The site on this HdeA/HdeB family chaperone from Aestuariivirga sp. mixes nonpolar helical side chains with polar, acidic loops, so a binder must bury greasy surface without stranding polar groups. All structures and outcomes here come from prediction, and no affinity has been measured.

Target: MTMQRTLAAAAISALAFAMPAAAETVDMATVKCAELETMKEDEVNFMFSWLLGYAGGQASDTTIDLGSMDSVGKSIGEYCAENPDVGLVSAVTYVLSE

Starting antibody Fv, the first baseline: VH: QVQLQESGPGLVKPSETLSLTCTVSGGSGDQIIDIWGWIRQPPGKGLEWIGSILNSEITNYNPSLKSRVTISVDTSKNQFSLKMNSMTAADTAVYYCARFTFILRREGLRLRLNVVDYWGQGTLVTVSS VL: QSALTQPPSVSGAPGQRVAISCTGSSANIGAGYDVHWYQQLPRTAPKLLIYGNSNRPSGVPDRFSGSQSGTSASLVITGLQPEDEADYFCQSSEGSSRIWVFGTGTKVTVL

Binder residues are marked HC (heavy chain) or LC (light chain) and numbered sequentially along each chain; unmarked residues belong to the target.

The mutant with leucine in place of HC Ile33 and arginine in place of LC Ser96 is predicted to bind less favorably than the baseline. The arginine gains a salt bridge to Glu98, but the leucine trades Ala55 for Tyr54 and Thr93 and loses a backbone hydrogen bond to Gln58, which may outweigh it.

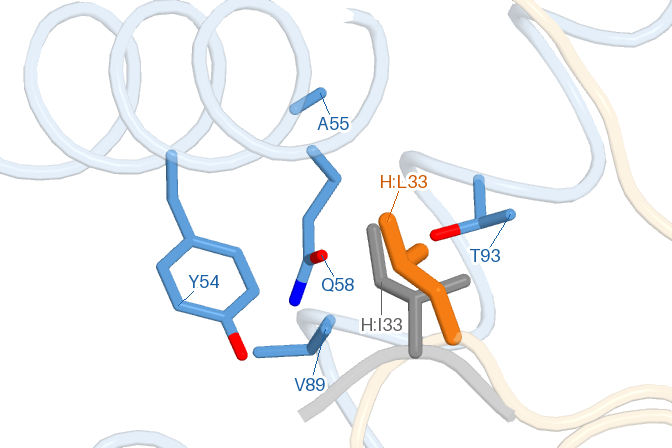
Leucine in place of HC Ile33 near Tyr54, Gln58 and Thr93, with the old side chain gray, the new orange and the target blue. These views use one predicted model apiece and draw its polar contacts as dashes; the text follows the consensus of the predictions, so the two can differ.

With glutamine in place of HC Ile58, tryptophan in place of HC Leu109 and aspartate in place of LC Arg98, the predicted interaction loses much of its strength. No reliable pose emerges. Tryptophan may crowd the leucine's site on Leu52 and Val72, and aspartate may repel Glu98, the arginine's former partner.

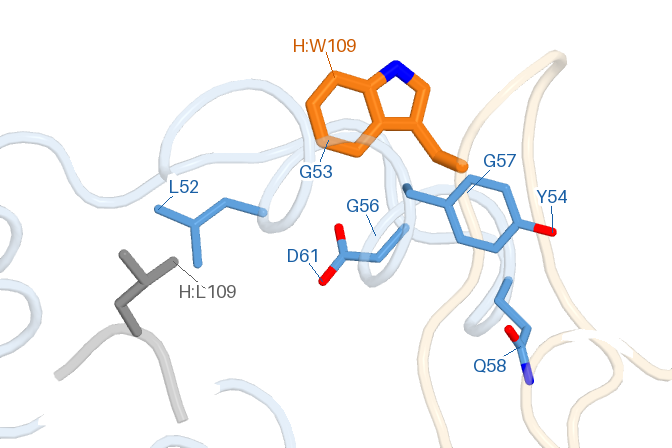
Tryptophan in place of HC Leu109, laid onto the baseline pose, near Leu52 and Gly56.

Grafting on asparagine in place of HC Ile33, methionine in place of HC Arg110 and tyrosine in place of LC Arg98 loosens the predicted grip. Asparagine hydrogen-bonds to Gln58 and Thr93 but leaves Ala55, and methionine only grazes the target. Tyrosine still lies against Tyr94 and Ser97 but cannot form the Glu98 salt bridge.

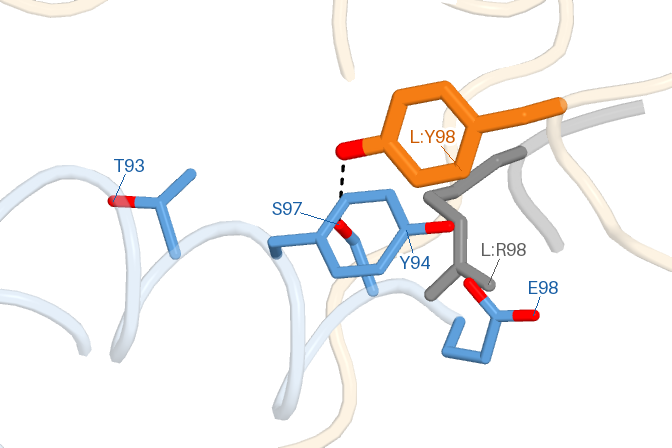
Tyrosine in place of LC Arg98 near Tyr94, Ser97 and Glu98.

The mutant with glutamate in place of HC Leu54, phenylalanine in place of HC Asn60, isoleucine in place of HC Phe102 and serine in place of HC Leu104 is predicted to bind less favorably than the baseline. Its pose is uncertain, though putting a charge where leucine covers Ser90 and Thr93 is a plausible cost.

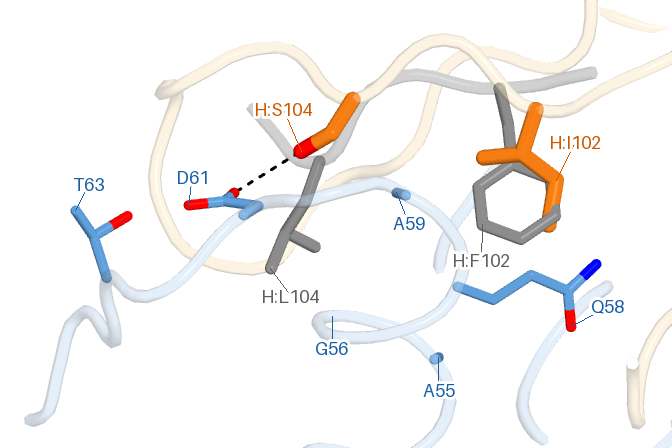
Serine in place of HC Leu104 and isoleucine in place of HC Phe102 near Gln58, Ala59 and Asp61.

With arginine in place of HC Gln31, glutamate in place of HC Arg112 and phenylalanine in place of LC Tyr33, the computed interaction weakens sharply. The complex cannot be placed reliably. The glutamine's hydrogen bond to Gln58 is at risk, and the new glutamate may repel nearby Glu98.

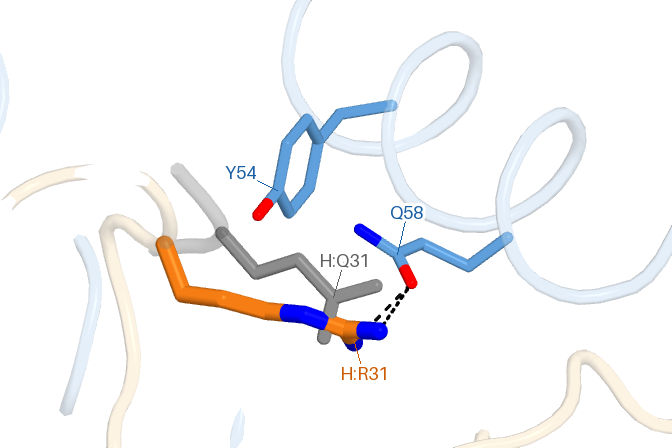
Arginine in place of HC Gln31 near Tyr54 and Gln58.

Introducing serine in place of HC Ile33, lysine in place of HC Gly108 and leucine in place of HC Arg110 greatly loosens the modelled grip. No trustworthy pose shows why, but serine offers little to replace isoleucine's packing against Ala55 and Gln58.

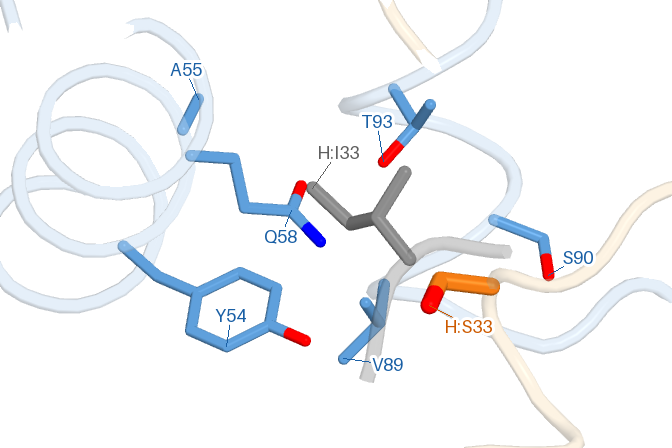
Serine in place of HC Ile33 near Ala55 and Gln58.

The mutant with aspartate in place of HC Glu57, leucine in place of HC Ile58 and phenylalanine in place of HC Leu109 is expected to bind about as favorably as the baseline. These conservative mutations preserve the hydrogen bonds to Gly87 and Ser90 and the packing on Tyr94, while phenylalanine exchanges Val72 for Ile64. The starting design remains the baseline.

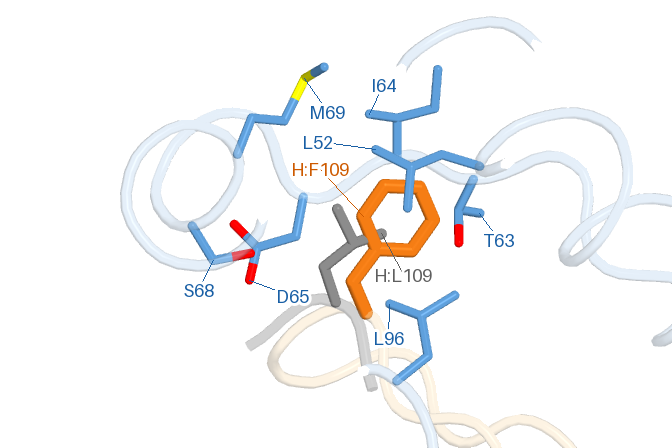
Phenylalanine in place of HC Leu109 near Leu52 and Ile64.

With leucine in place of HC Ile32 and phenylalanine in place of HC Leu111, the predicted interaction gains strength. Leucine retains Trp50, Tyr54 and Val89 and also reaches Met28 and Ala29, probably filling this nonpolar patch better. Phenylalanine keeps its predecessor's partners, including a backbone hydrogen bond with Leu96. Both mutations enter the baseline.

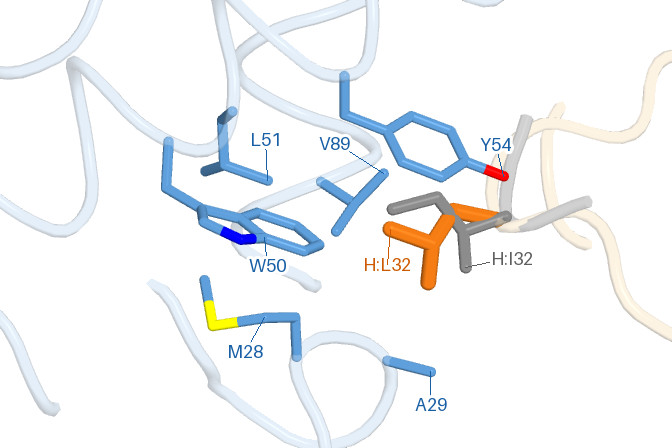
Leucine in place of HC Ile32 near Met28, Ala29, Trp50 and Tyr54.

Grafting on leucine in place of HC Arg106, arginine in place of HC Glu107 and serine in place of HC Leu113 greatly improves the predicted grip. Where the old arginine merely brushes the target, leucine packs against Ala59 and Ile64 and pairs backbones with Asp65. The new arginine hydrogen-bonds to Thr63, and its charge probably suits this acidic loop better than glutamate's. Serine makes no lasting contact. All three carry forward.

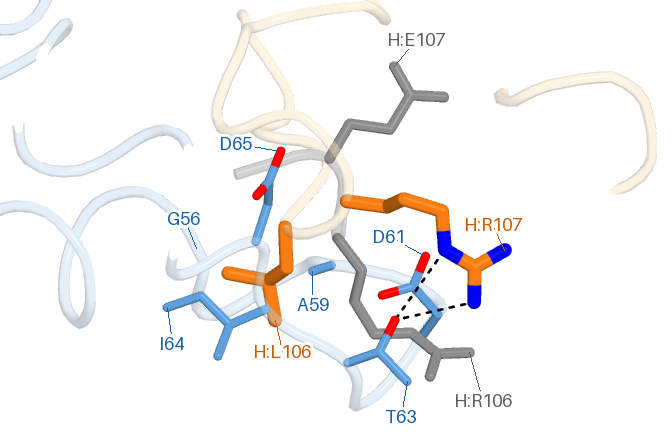
Leucine in place of HC Arg106 and arginine in place of HC Glu107 near Thr63, Ile64 and Asp65, with the old binder laid onto the new pose.

The mutant with proline in place of HC Ile33, phenylalanine in place of HC Leu104, asparagine in place of HC Arg107 and leucine in place of HC Phe111 is predicted to bind far less favorably than the baseline. Its pose is unresolved. Proline may distort its loop, and phenylalanine may fit poorly where leucine meets Ala55, Gly56 and Leu96.

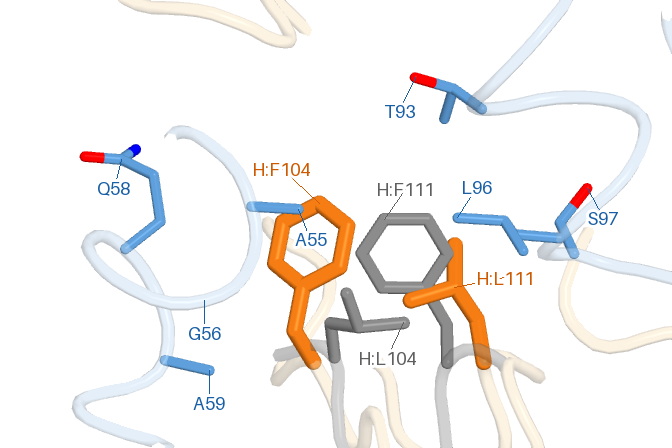
Leucine in place of HC Phe111 and phenylalanine in place of HC Leu104 near Ala55, Gly56 and Leu96.

With phenylalanine in place of HC Ile33, leucine in place of HC Phe102 and threonine in place of HC Arg105, the computed interaction loses considerable strength. The new ring packs widely, including against Leu51 and Val92, but neighboring HC Leu32 loses Met28, Trp50 and its backbone bond to Tyr54. The new leucine leaves Thr93 and Ser97, and threonine only skims Asp61.

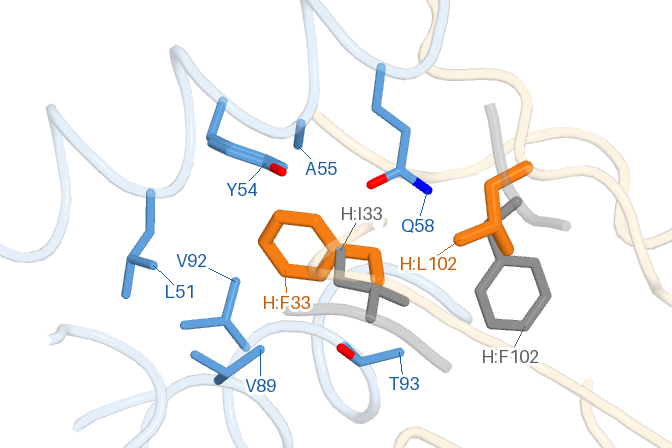
Phenylalanine in place of HC Ile33 and leucine in place of HC Phe102 near Leu51, Tyr54 and Thr93.

Introducing lysine in place of HC Arg105, asparagine in place of HC Gly108, glycine in place of LC Ala31 and alanine in place of LC Ser97 improves the modelled grip. Alanine packs against Ser97 and retains their backbone pairing; the other three make little or no contact. The gain may be indirect, since HC Arg112 gains a hydrogen bond and LC Arg98 a salt bridge with Glu98. All four join the baseline.

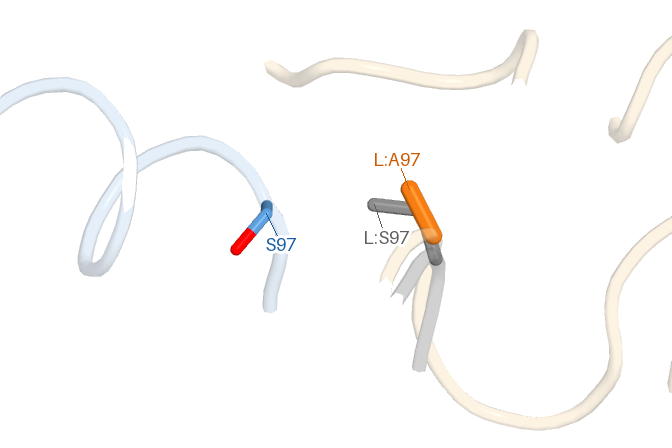
Alanine in place of LC Ser97 beside the target's Ser97.

The mutant with histidine in place of HC Asn60, glutamate in place of HC Thr101, leucine in place of HC Phe102 and histidine in place of LC Arg98 is predicted to bind about as favorably as the baseline, which stays. HC His60 gains packing on Tyr94, perhaps offsetting the lost Glu98 salt bridge and leucine's lighter contact with Thr93 and Ser97.

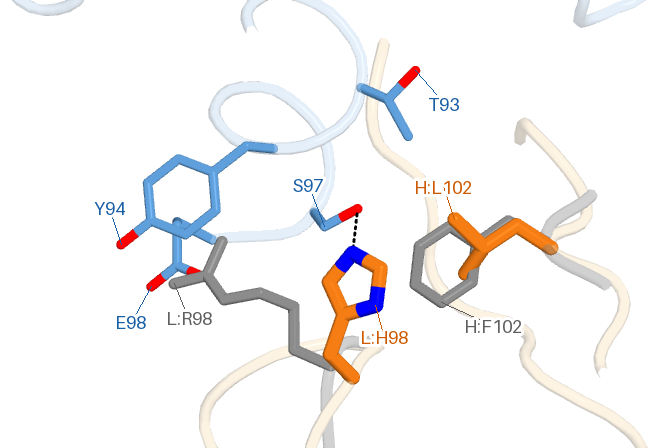
Histidine in place of LC Arg98 and leucine in place of HC Phe102 near Thr93, Tyr94, Ser97 and Glu98.

With isoleucine in place of HC Gly29 and phenylalanine in place of HC Ile33, the predicted interaction becomes much weaker. The new isoleucine makes no stable contact. Phenylalanine packs more than its predecessor, but HC Leu32 again loses Met28 and its backbone bond to Tyr54, suggesting that the ring displaces its neighbor.

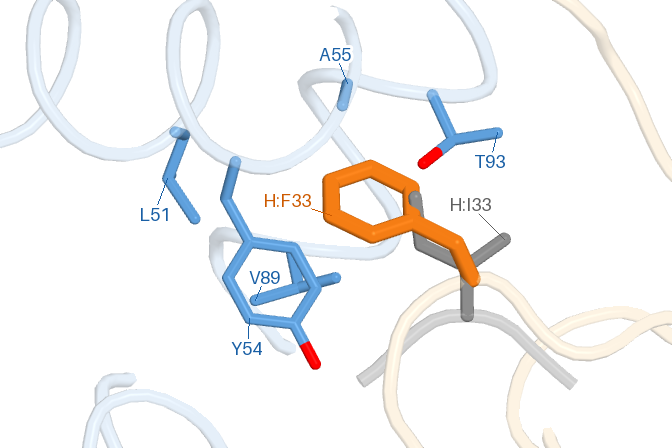
Phenylalanine in place of HC Ile33 near Tyr54, Ala55, Val89 and Thr93.

Grafting on leucine in place of HC Glu57, threonine in place of HC Phe102 and serine in place of HC Lys105 greatly loosens the predicted grip. Leucine still touches Val86 but cannot reproduce the carboxylate's hydrogen bonds to Gly87 and Ser90. Threonine gives up the packing on Thr93 and Ser97, and serine is out of contact.

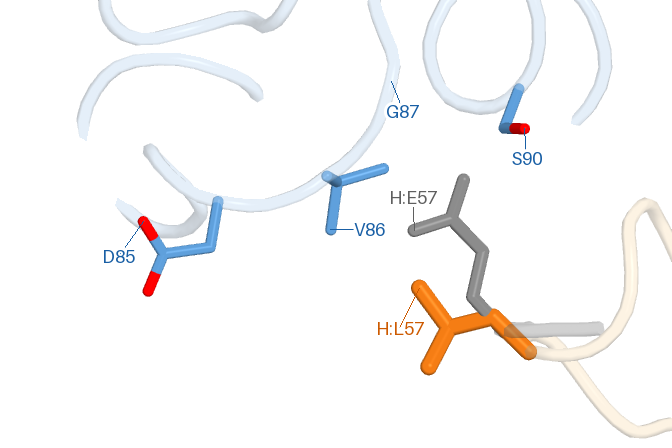
Leucine in place of HC Glu57 near Val86, Gly87 and Ser90.

The best design is the twelfth mutant, predicted to bind far more favorably than the start: VH: QVQLQESGPGLVKPSETLSLTCTVSGGSGDQLIDIWGWIRQPPGKGLEWIGSILNSEITNYNPSLKSRVTISVDTSKNQFSLKMNSMTAADTAVYYCARFTFILKLRNLRFRSNVVDYWGQGTLVTVSS VL: QSALTQPPSVSGAPGQRVAISCTGSSANIGGGYDVHWYQQLPRTAPKLLIYGNSNRPSGVPDRFSGSQSGTSASLVITGLQPEDEADYFCQSSEGSARIWVFGTGTKVTVL

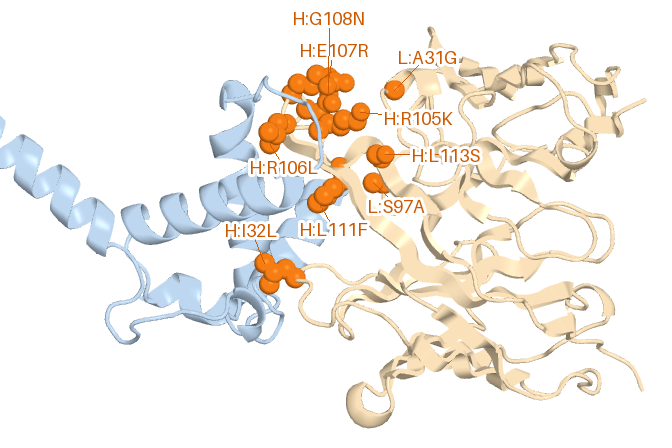
The final complex, with the target pale blue, the binder pale orange and the changed side chains as orange spheres.

Although mutations were always tested in groups, the predictions favor nonpolar anchors: HC Leu32 in the Met28, Trp50 and Tyr54 patch, HC Leu106 and HC Leu109 around Ile64, HC Phe111 against Leu96, and HC Leu54 and HC Ile58 along the Ser90 helix. They also favor a carboxylate at HC 57 for Gly87 and Ser90, and arginines at HC 107 and LC 98 facing Asp61 and Glu98, though histidine is tolerated at LC 98 in one combination. Backbone pairing with Asp65, Leu96 and Ser97 completes the interface. The predictions disfavor acids near Glu98, small polar residues at packing positions, and replacing HC Ile33, notably with a ring that gains contacts at its neighbor's expense.